User: The target is a Bet v I/Major latex protein domain-containing protein from Pentapetalae: MGVLTITEDISSPVPASKLFKALILDGSQFKSVKHRVDLLDKEKMTYAYTMIEGDALMGILESISYEVKLEPSPTGGCIGKNISKYNTKPGIEIKEEDVKAGKEKAAALFKAVEAYLLANPDAYA
The starting design is a 73-residue minibinder: ERSIKIHITLKGKKAEEVIKELAKKFKVVKKGEYDHEINANLYTIEEQAQILLDILDLASENKAKSRVVLFFN

The two are predicted to dock like this:
Amino acid sequence: MGVLTITEDISSPVPASKLFKALILDGSQFKSVKHRVDLLDKEKMTYAYTMIEGDALMGILESISYEVKLEPSPTGGCIGKNISKYNTKPGIEIKEEDVKAGKEKAAALFKAVEAYLLANPDAYA
Amino acid sequence: ERSIKIHITLKGKKAEEVIKELAKKFKVVKKGEYDHEINANLYTIEEQAQILLDILDLASENKAKSRVVLFFN
Repeated sequence: MGVLTITEDISSPVPASKLFKALILDGSQFKSVKHRVDLLDKEKMTYAYTMIEGDALMGILESISYEVKLEPSPTGGCIGKNISKYNTKPGIEIKEEDVKAGKEKAAALFKAVEAYLLANPDAYA
Repeated sequence: ERSIKIHITLKGKKAEEVIKELAKKFKVVKKGEYDHEINANLYTIEEQAQILLDILDLASENKAKSRVVLFFN
């Protein structure tokens, strides 16, 4: 059983509390998916969850675990970190290049959420 | 359009007290001996986040073991 871990920095002009709320339940818009909630801490703006069912598992992953932590930026938006862990089925190894398409799709979804919040400043007030 | 269900598995001596408190604010449907469901689509996104926080806080306060699964369909 192998684990591929990817860490990505987050930066956005959207305030941290607003982006945090939007990311909790706005994740997988295109396909049926099940997420187990591992940790939710509103004070620390930390959300950890595990995809246990969904097409992103590609039949070769047992799960994908995510942890996002946001902080206010001194300049008015937010900064943060996203950690993704791709847990493979036994006997399977993967590399970062194998999950590139999924990463690009997640980045596009993040940008869509960001754009929506910027265009709708009263959302999640 | 998109269905969002919150599936809650609760075990422990005071697990029923957790459900009773949740039911004061949200519509909780019993699905099995330890299993309950809340249809998140009945609530705003802010309320949906609050449902998750309330489940975790109430479970901790009542020393109940919780498993929360979000089903997006």
Where do they meet?

Model: The binder's fourth strand pairs with a target strand through backbone hydrogen bonds to Val33, His35 and Val37. Its second helix lies against target Lys21, Leu25, Leu40, Lys42 and Tyr124, while its Arg2 reaches the target loop around Ser28. All structures and outcomes here come from computation, with nothing measured.

User: What does the first step, V68D+V69L in the fourth strand, do?

Model: It ranks far lower than the start, which is kept. Binder Val68 and Val69 originally rest on target Val37 and Arg36, respectively, but the variant cannot be placed reliably. A charged aspartate beside hydrophobic Val37 is a plausible cause, though the mutations are not separated.

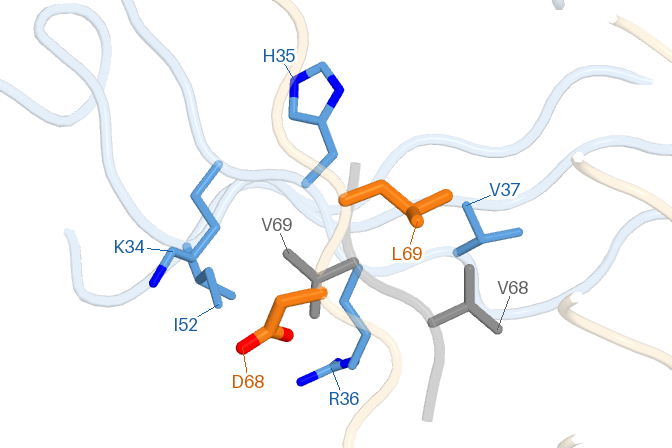
V68D+V69L near target Lys34, His35, Arg36, Val37 and Ile52, with old side chains gray, new ones orange and target residues blue. Here and below, any dashes link polar atoms that lie close in one sampled model; the text goes by what most predictions agree on, which may be fewer bonds.

User: What about V68I+F71E on the same strand?

Model: This comes out ahead in the prediction and becomes the best design so far. Binder Ile68 keeps the backbone bond and packing with target Val37, and Glu71 replaces phenylalanine against target Lys34. Slightly fuller hydrophobic packing or an acid near lysine could help, although no salt bridge appears.

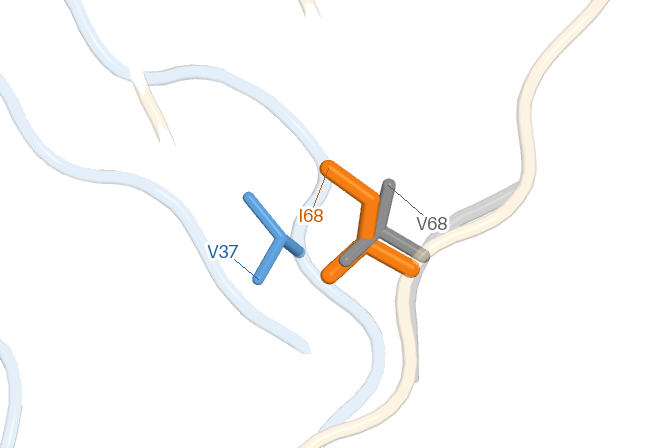
V68I beside target Val37.

User: And I45P+L70R, in the second helix and fourth strand?

Model: It ranks about level and is not kept. Binder Arg70 retains leucine's contacts with target His35 and Val37, trading Leu25 packing for hydrogen bonds to Tyr47 and the Ile24 backbone. Binder Pro45 adds contact with target Leu25, but packing on Lys21 and Leu25 is lost elsewhere, so gains and losses may cancel.

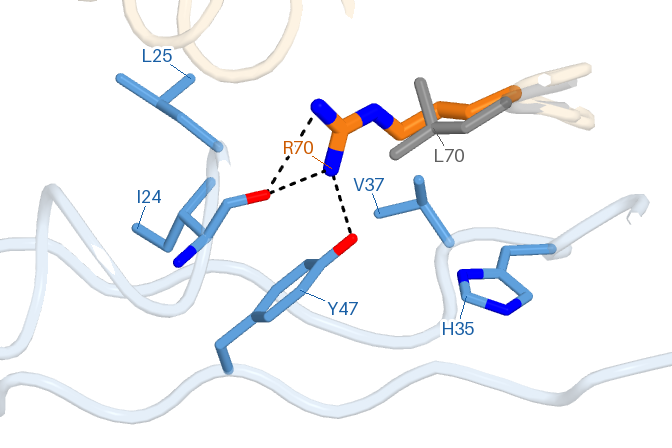
L70R among target Ile24, Leu25, His35, Val37 and Tyr47.

User: How does I45G+V69I+F72Y fare?

Model: The calculation favors it, and all three mutations carry forward. Binder Gly45 gives up most contact with target Tyr124, Ile69 stays on target Lys34 and Arg36, and Tyr72 keeps a ring against target Gly27, Val33 and His35. Binder Ala49 now meets target Ile24, while the salt bridge to target Lys21 disappears. These mixed changes single out no cause.

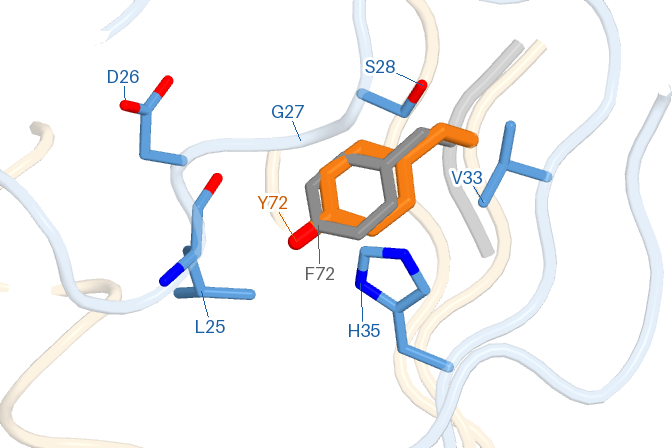
F72Y with target Leu25, Gly27, Val33 and His35.

User: What happens with L56I+I69D?

Model: The ranking hardly moves, so neither is adopted. In the binder's helix, Ile56 contacts target Leu40 as leucine does. On its strand, Asp69 loses isoleucine's packing against target Lys34 and Arg36, though attraction to those positive residues might compensate.

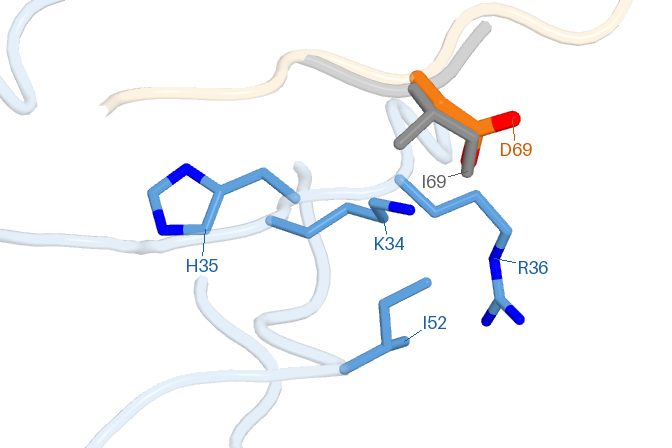
I69D near target Lys34, His35, Arg36 and Ile52.

User: And A49I, in the second helix?

Model: It scores above the best design so far and takes its place. Where alanine touches only target Ile24, isoleucine reaches Lys21, Ile24 and Leu25. Binder Glu46 also gains salt bridges to target Lys21 and Lys42. Some other helix contacts lapse, but this lone mutation earns the credit, probably by filling a hydrophobic patch more completely.

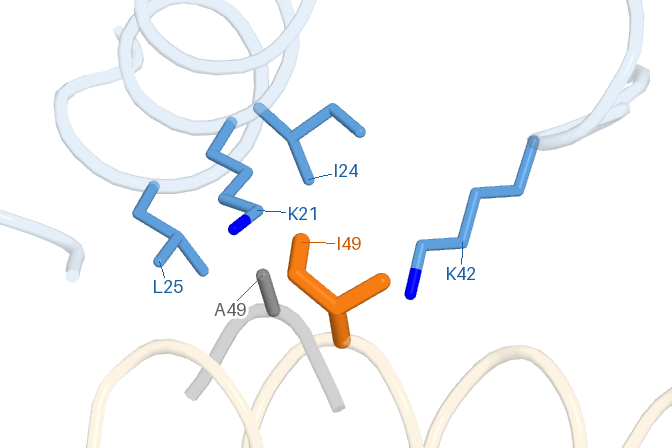
A49I with target Lys21, Ile24, Leu25 and Lys42.

User: What does R2K+Y72E do at the binder's two ends?

Model: It is strongly disfavored by the calculation and is dropped. Binder Lys2 loses arginine's hydrogen bonds to the target backbone at Asp26 and Ser28. Binder Glu72 still pairs with target Val33 but lacks tyrosine's broad packing, including that on Gly27 and His35. Losing the ring is a likely cost, though this step does not isolate it.

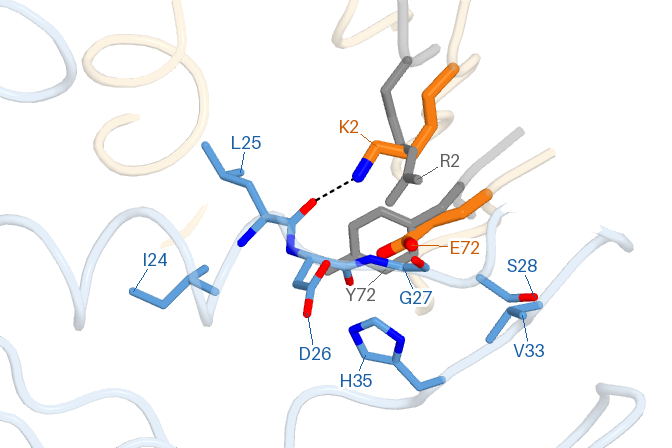
R2K+Y72E near target Asp26, Gly27, Ser28, Val33 and His35.

User: How about E46Y+L56V+L70Q?

Model: That comes out far behind, and none carries forward. Binder Tyr46 touches target Tyr124 but cannot make glutamate's salt bridges to Lys21 and Lys42. Binder Val56 meets target Leu40, Gln70 bonds to target Tyr47, and binder Asp57 picks up target Lys42. Removing the helix's acid may outweigh these gains, although packing also thins elsewhere.

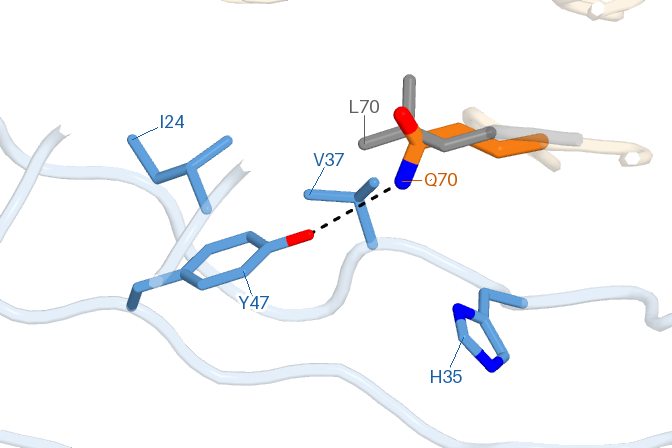
L70Q among target Ile24, His35, Val37 and Tyr47.

User: And R2L+G45Q?

Model: It scores about even with the best design so far, which stays. In the binder's opening loop, Leu2 rests against target Asp26 and Ser28 instead of hydrogen bonding to them. Binder Gln45 adds packing on target Leu25 and Tyr124, with no evident net benefit.

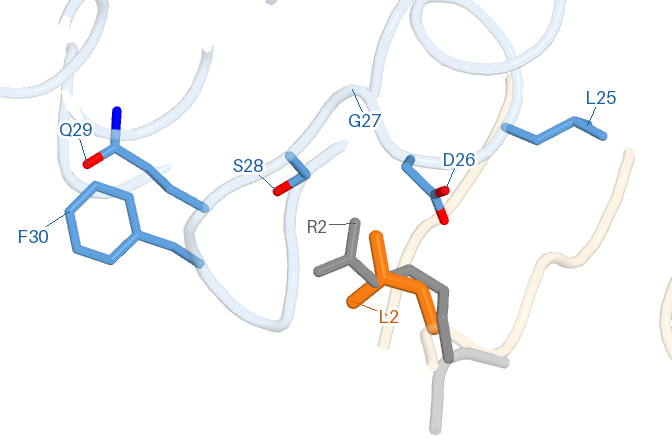
R2L beside the target stretch from Leu25 to Phe30.

User: What comes of R2H+L70R?

Model: This pair ranks higher and is carried forward. Binder His2 only grazes target Ser28, whereas Arg70 again adds hydrogen bonds to target Tyr47 and the Ile24 backbone. Arginine seems suited here because its long stem packs on target Val37 while its tip donates hydrogen bonds. Since L70R only ties when paired with I45P on an earlier design, any benefit may depend on context.

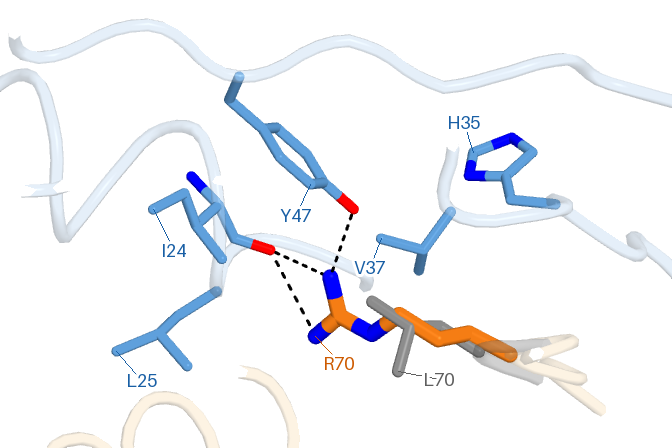
L70R with target Ile24, Leu25, His35, Val37 and Tyr47.

User: What about R67Y+E71M, both on the fourth strand?

Model: It scores far below the best design so far and is set aside. Binder Tyr67 gains packing on target Arg36, where arginine only skims target Ile52, and binder Met71 still touches target Lys34. The contacts do not explain the drop, though losing a negative charge near Lys34 might.

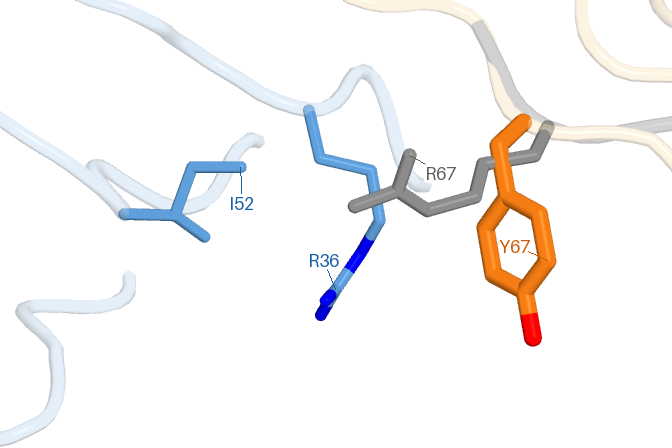
R67Y near target Arg36 and Ile52.

User: And I68W?

Model: Tryptophan ranks much lower, so isoleucine stays. The backbone bond and packing with target Val37 survive, but binder Ile49 loses target Ile24, and binder Tyr72 loses its contacts with target Ser32 and His35. The bulky ring apparently disturbs the fit well beyond its own position.

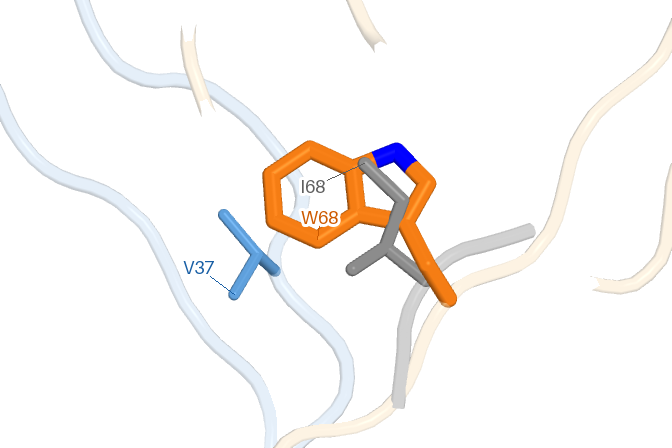
I68W beside target Val37.

User: How does R67E+I69H do?

Model: It comes out behind in the prediction and is not retained. Binder Glu67 gains contact with target Arg36, while His69 lies on target Lys34 and Arg36 just as isoleucine does. No lost contact accounts for this, though histidine may support the strand less well than a branched side chain.

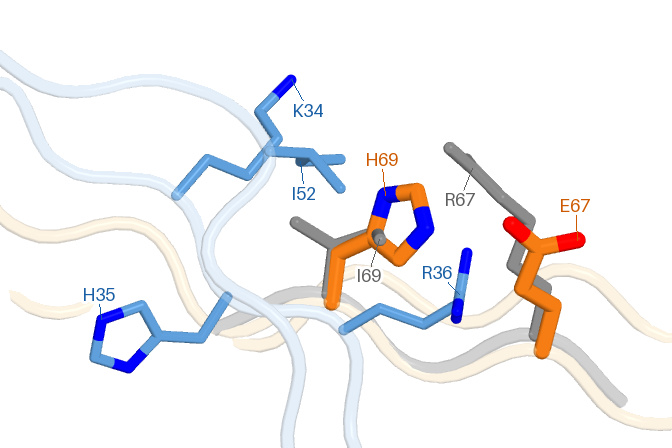
R67E+I69H with target Lys34, His35, Arg36 and Ile52.

User: What does R67M do?

Model: The result is essentially a tie, and arginine remains. Binder Met67 settles against target Arg36, and binder Ile69 gains target Ile52. Extra packing at this end of the strand seems to count for little.

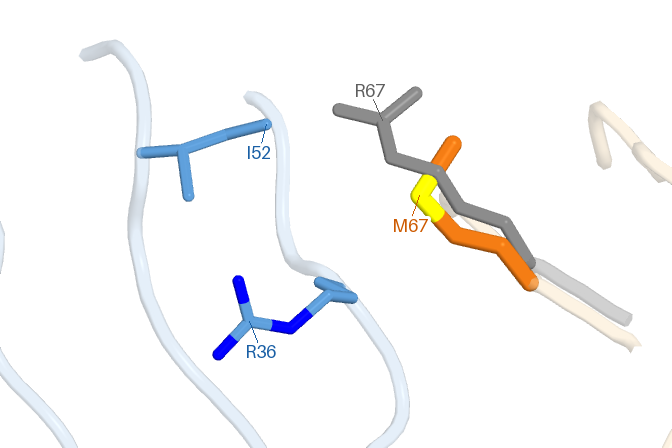
R67M near target Arg36 and Ile52.

User: And G45W+I69Y?

Model: The calculation strongly disfavors it, so both are dropped. Binder Trp45 gains packing on target Leu25 and Tyr124, and binder Tyr69 adds target Ile52. However, packing on target Lys21 and Phe30 is reduced, and binder Glu71 now sits near the similarly charged target Glu53. The two large rings may shift the binder unfavorably.

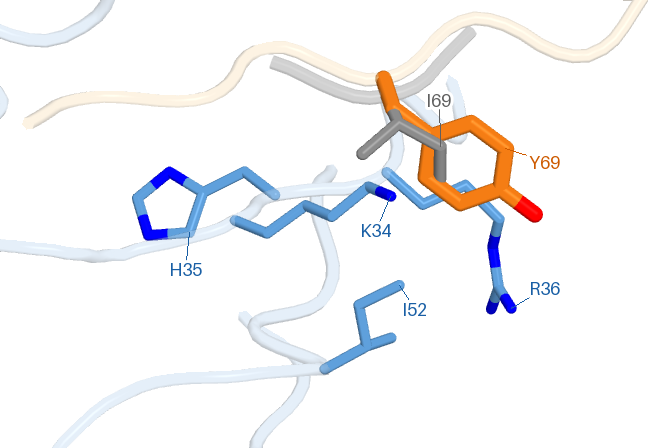
I69Y among target Lys34, His35, Arg36 and Ile52.

User: What about H2K+E33S, in the binder's loops?

Model: It ranks about the same and is not taken up. Binder Lys2 gains a hydrogen bond to the backbone of target Phe30, while binder position 33 makes no lasting target contact with either side chain. Neither position appears decisive here.

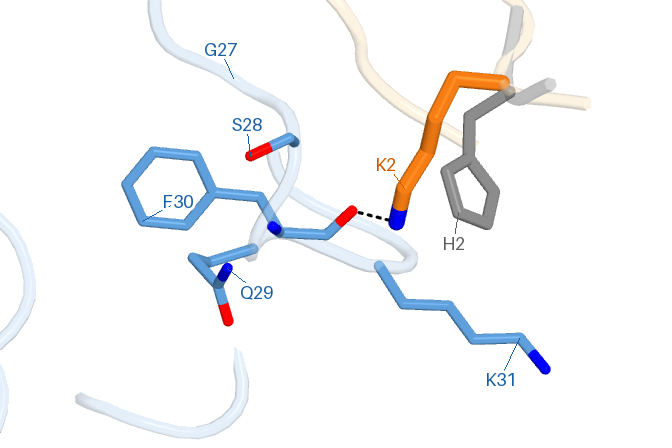
H2K beside the target loop from Gly27 to Lys31.

User: How does I49R+R67K+I68F fare?

Model: It falls far behind in the prediction and is discarded. No dependable placement emerges, so its contacts are unknown. Arginine puts a charge where binder Ile49 meets target Ile24 and Leu25, and phenylalanine adds bulk opposite target Val37. Either could upset the fit.

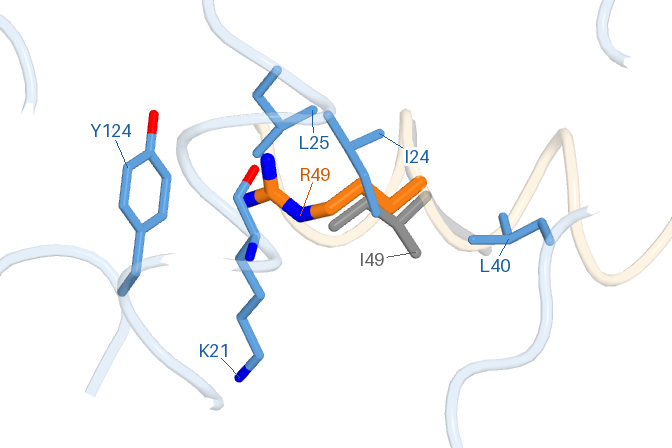
I49R, with the variant laid onto the earlier design's pose, near target Lys21, Ile24, Leu25, Leu40 and Tyr124.

User: And I68F by itself?

Model: It scores far below the best design so far, so binder Ile68 stays. Phenylalanine preserves the backbone bond to target Val37 but loses the packing against it, despite new contacts from neighboring residues to target His35 and Arg36. Together with tryptophan, this suggests that aromatic rings fit this spot poorly.

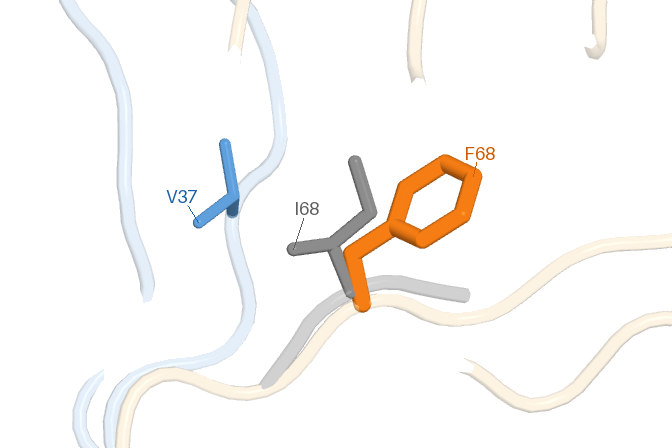
I68F beside target Val37.

User: Which design ranks highest overall?

Model: The one carrying R2H+I45G+A49I+V68I+V69I+L70R+F71E+F72Y ranks far higher than the start and has a confidently predicted interface. Its sequence is: EHSIKIHITLKGKKAEEVIKELAKKFKVVKKGEYDHEINANLYTGEEQIQILLDILDLASENKAKSRIIREYN

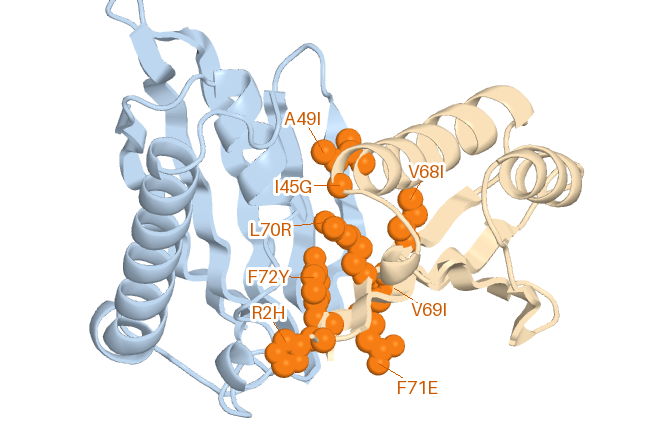
The whole final complex, with the target pale blue, the binder pale orange and side chains that differ from the start as orange spheres.

User: What does this target want from a binder?

Model: The predictions favor a strand paired along target Ser32 to Val37, beside a helix covering target Lys21, Ile24, Leu25 and Leu40. The clearest preferences are isoleucine at binder position 49, filling the patch on the target helix, and a compact, branched hydrophobic residue at binder position 68.

Combined mutations give more tentative support to binder Glu46 and Glu71 near target lysines, Arg70 reaching target Tyr47 and the Ile24 backbone, and an aromatic ring at binder position 72. Binder Leu52 and Leu53 cover target Leu40, though neither is varied.

Binder positions 2, 45, 67 and 69 accept some substitutions. The predictions argue most directly against aromatic rings at 68 and, less certainly, against charge at 49 or 68, large rings at 45 and 69 together, and removing the acids at 46 and 71 or the ring at 72.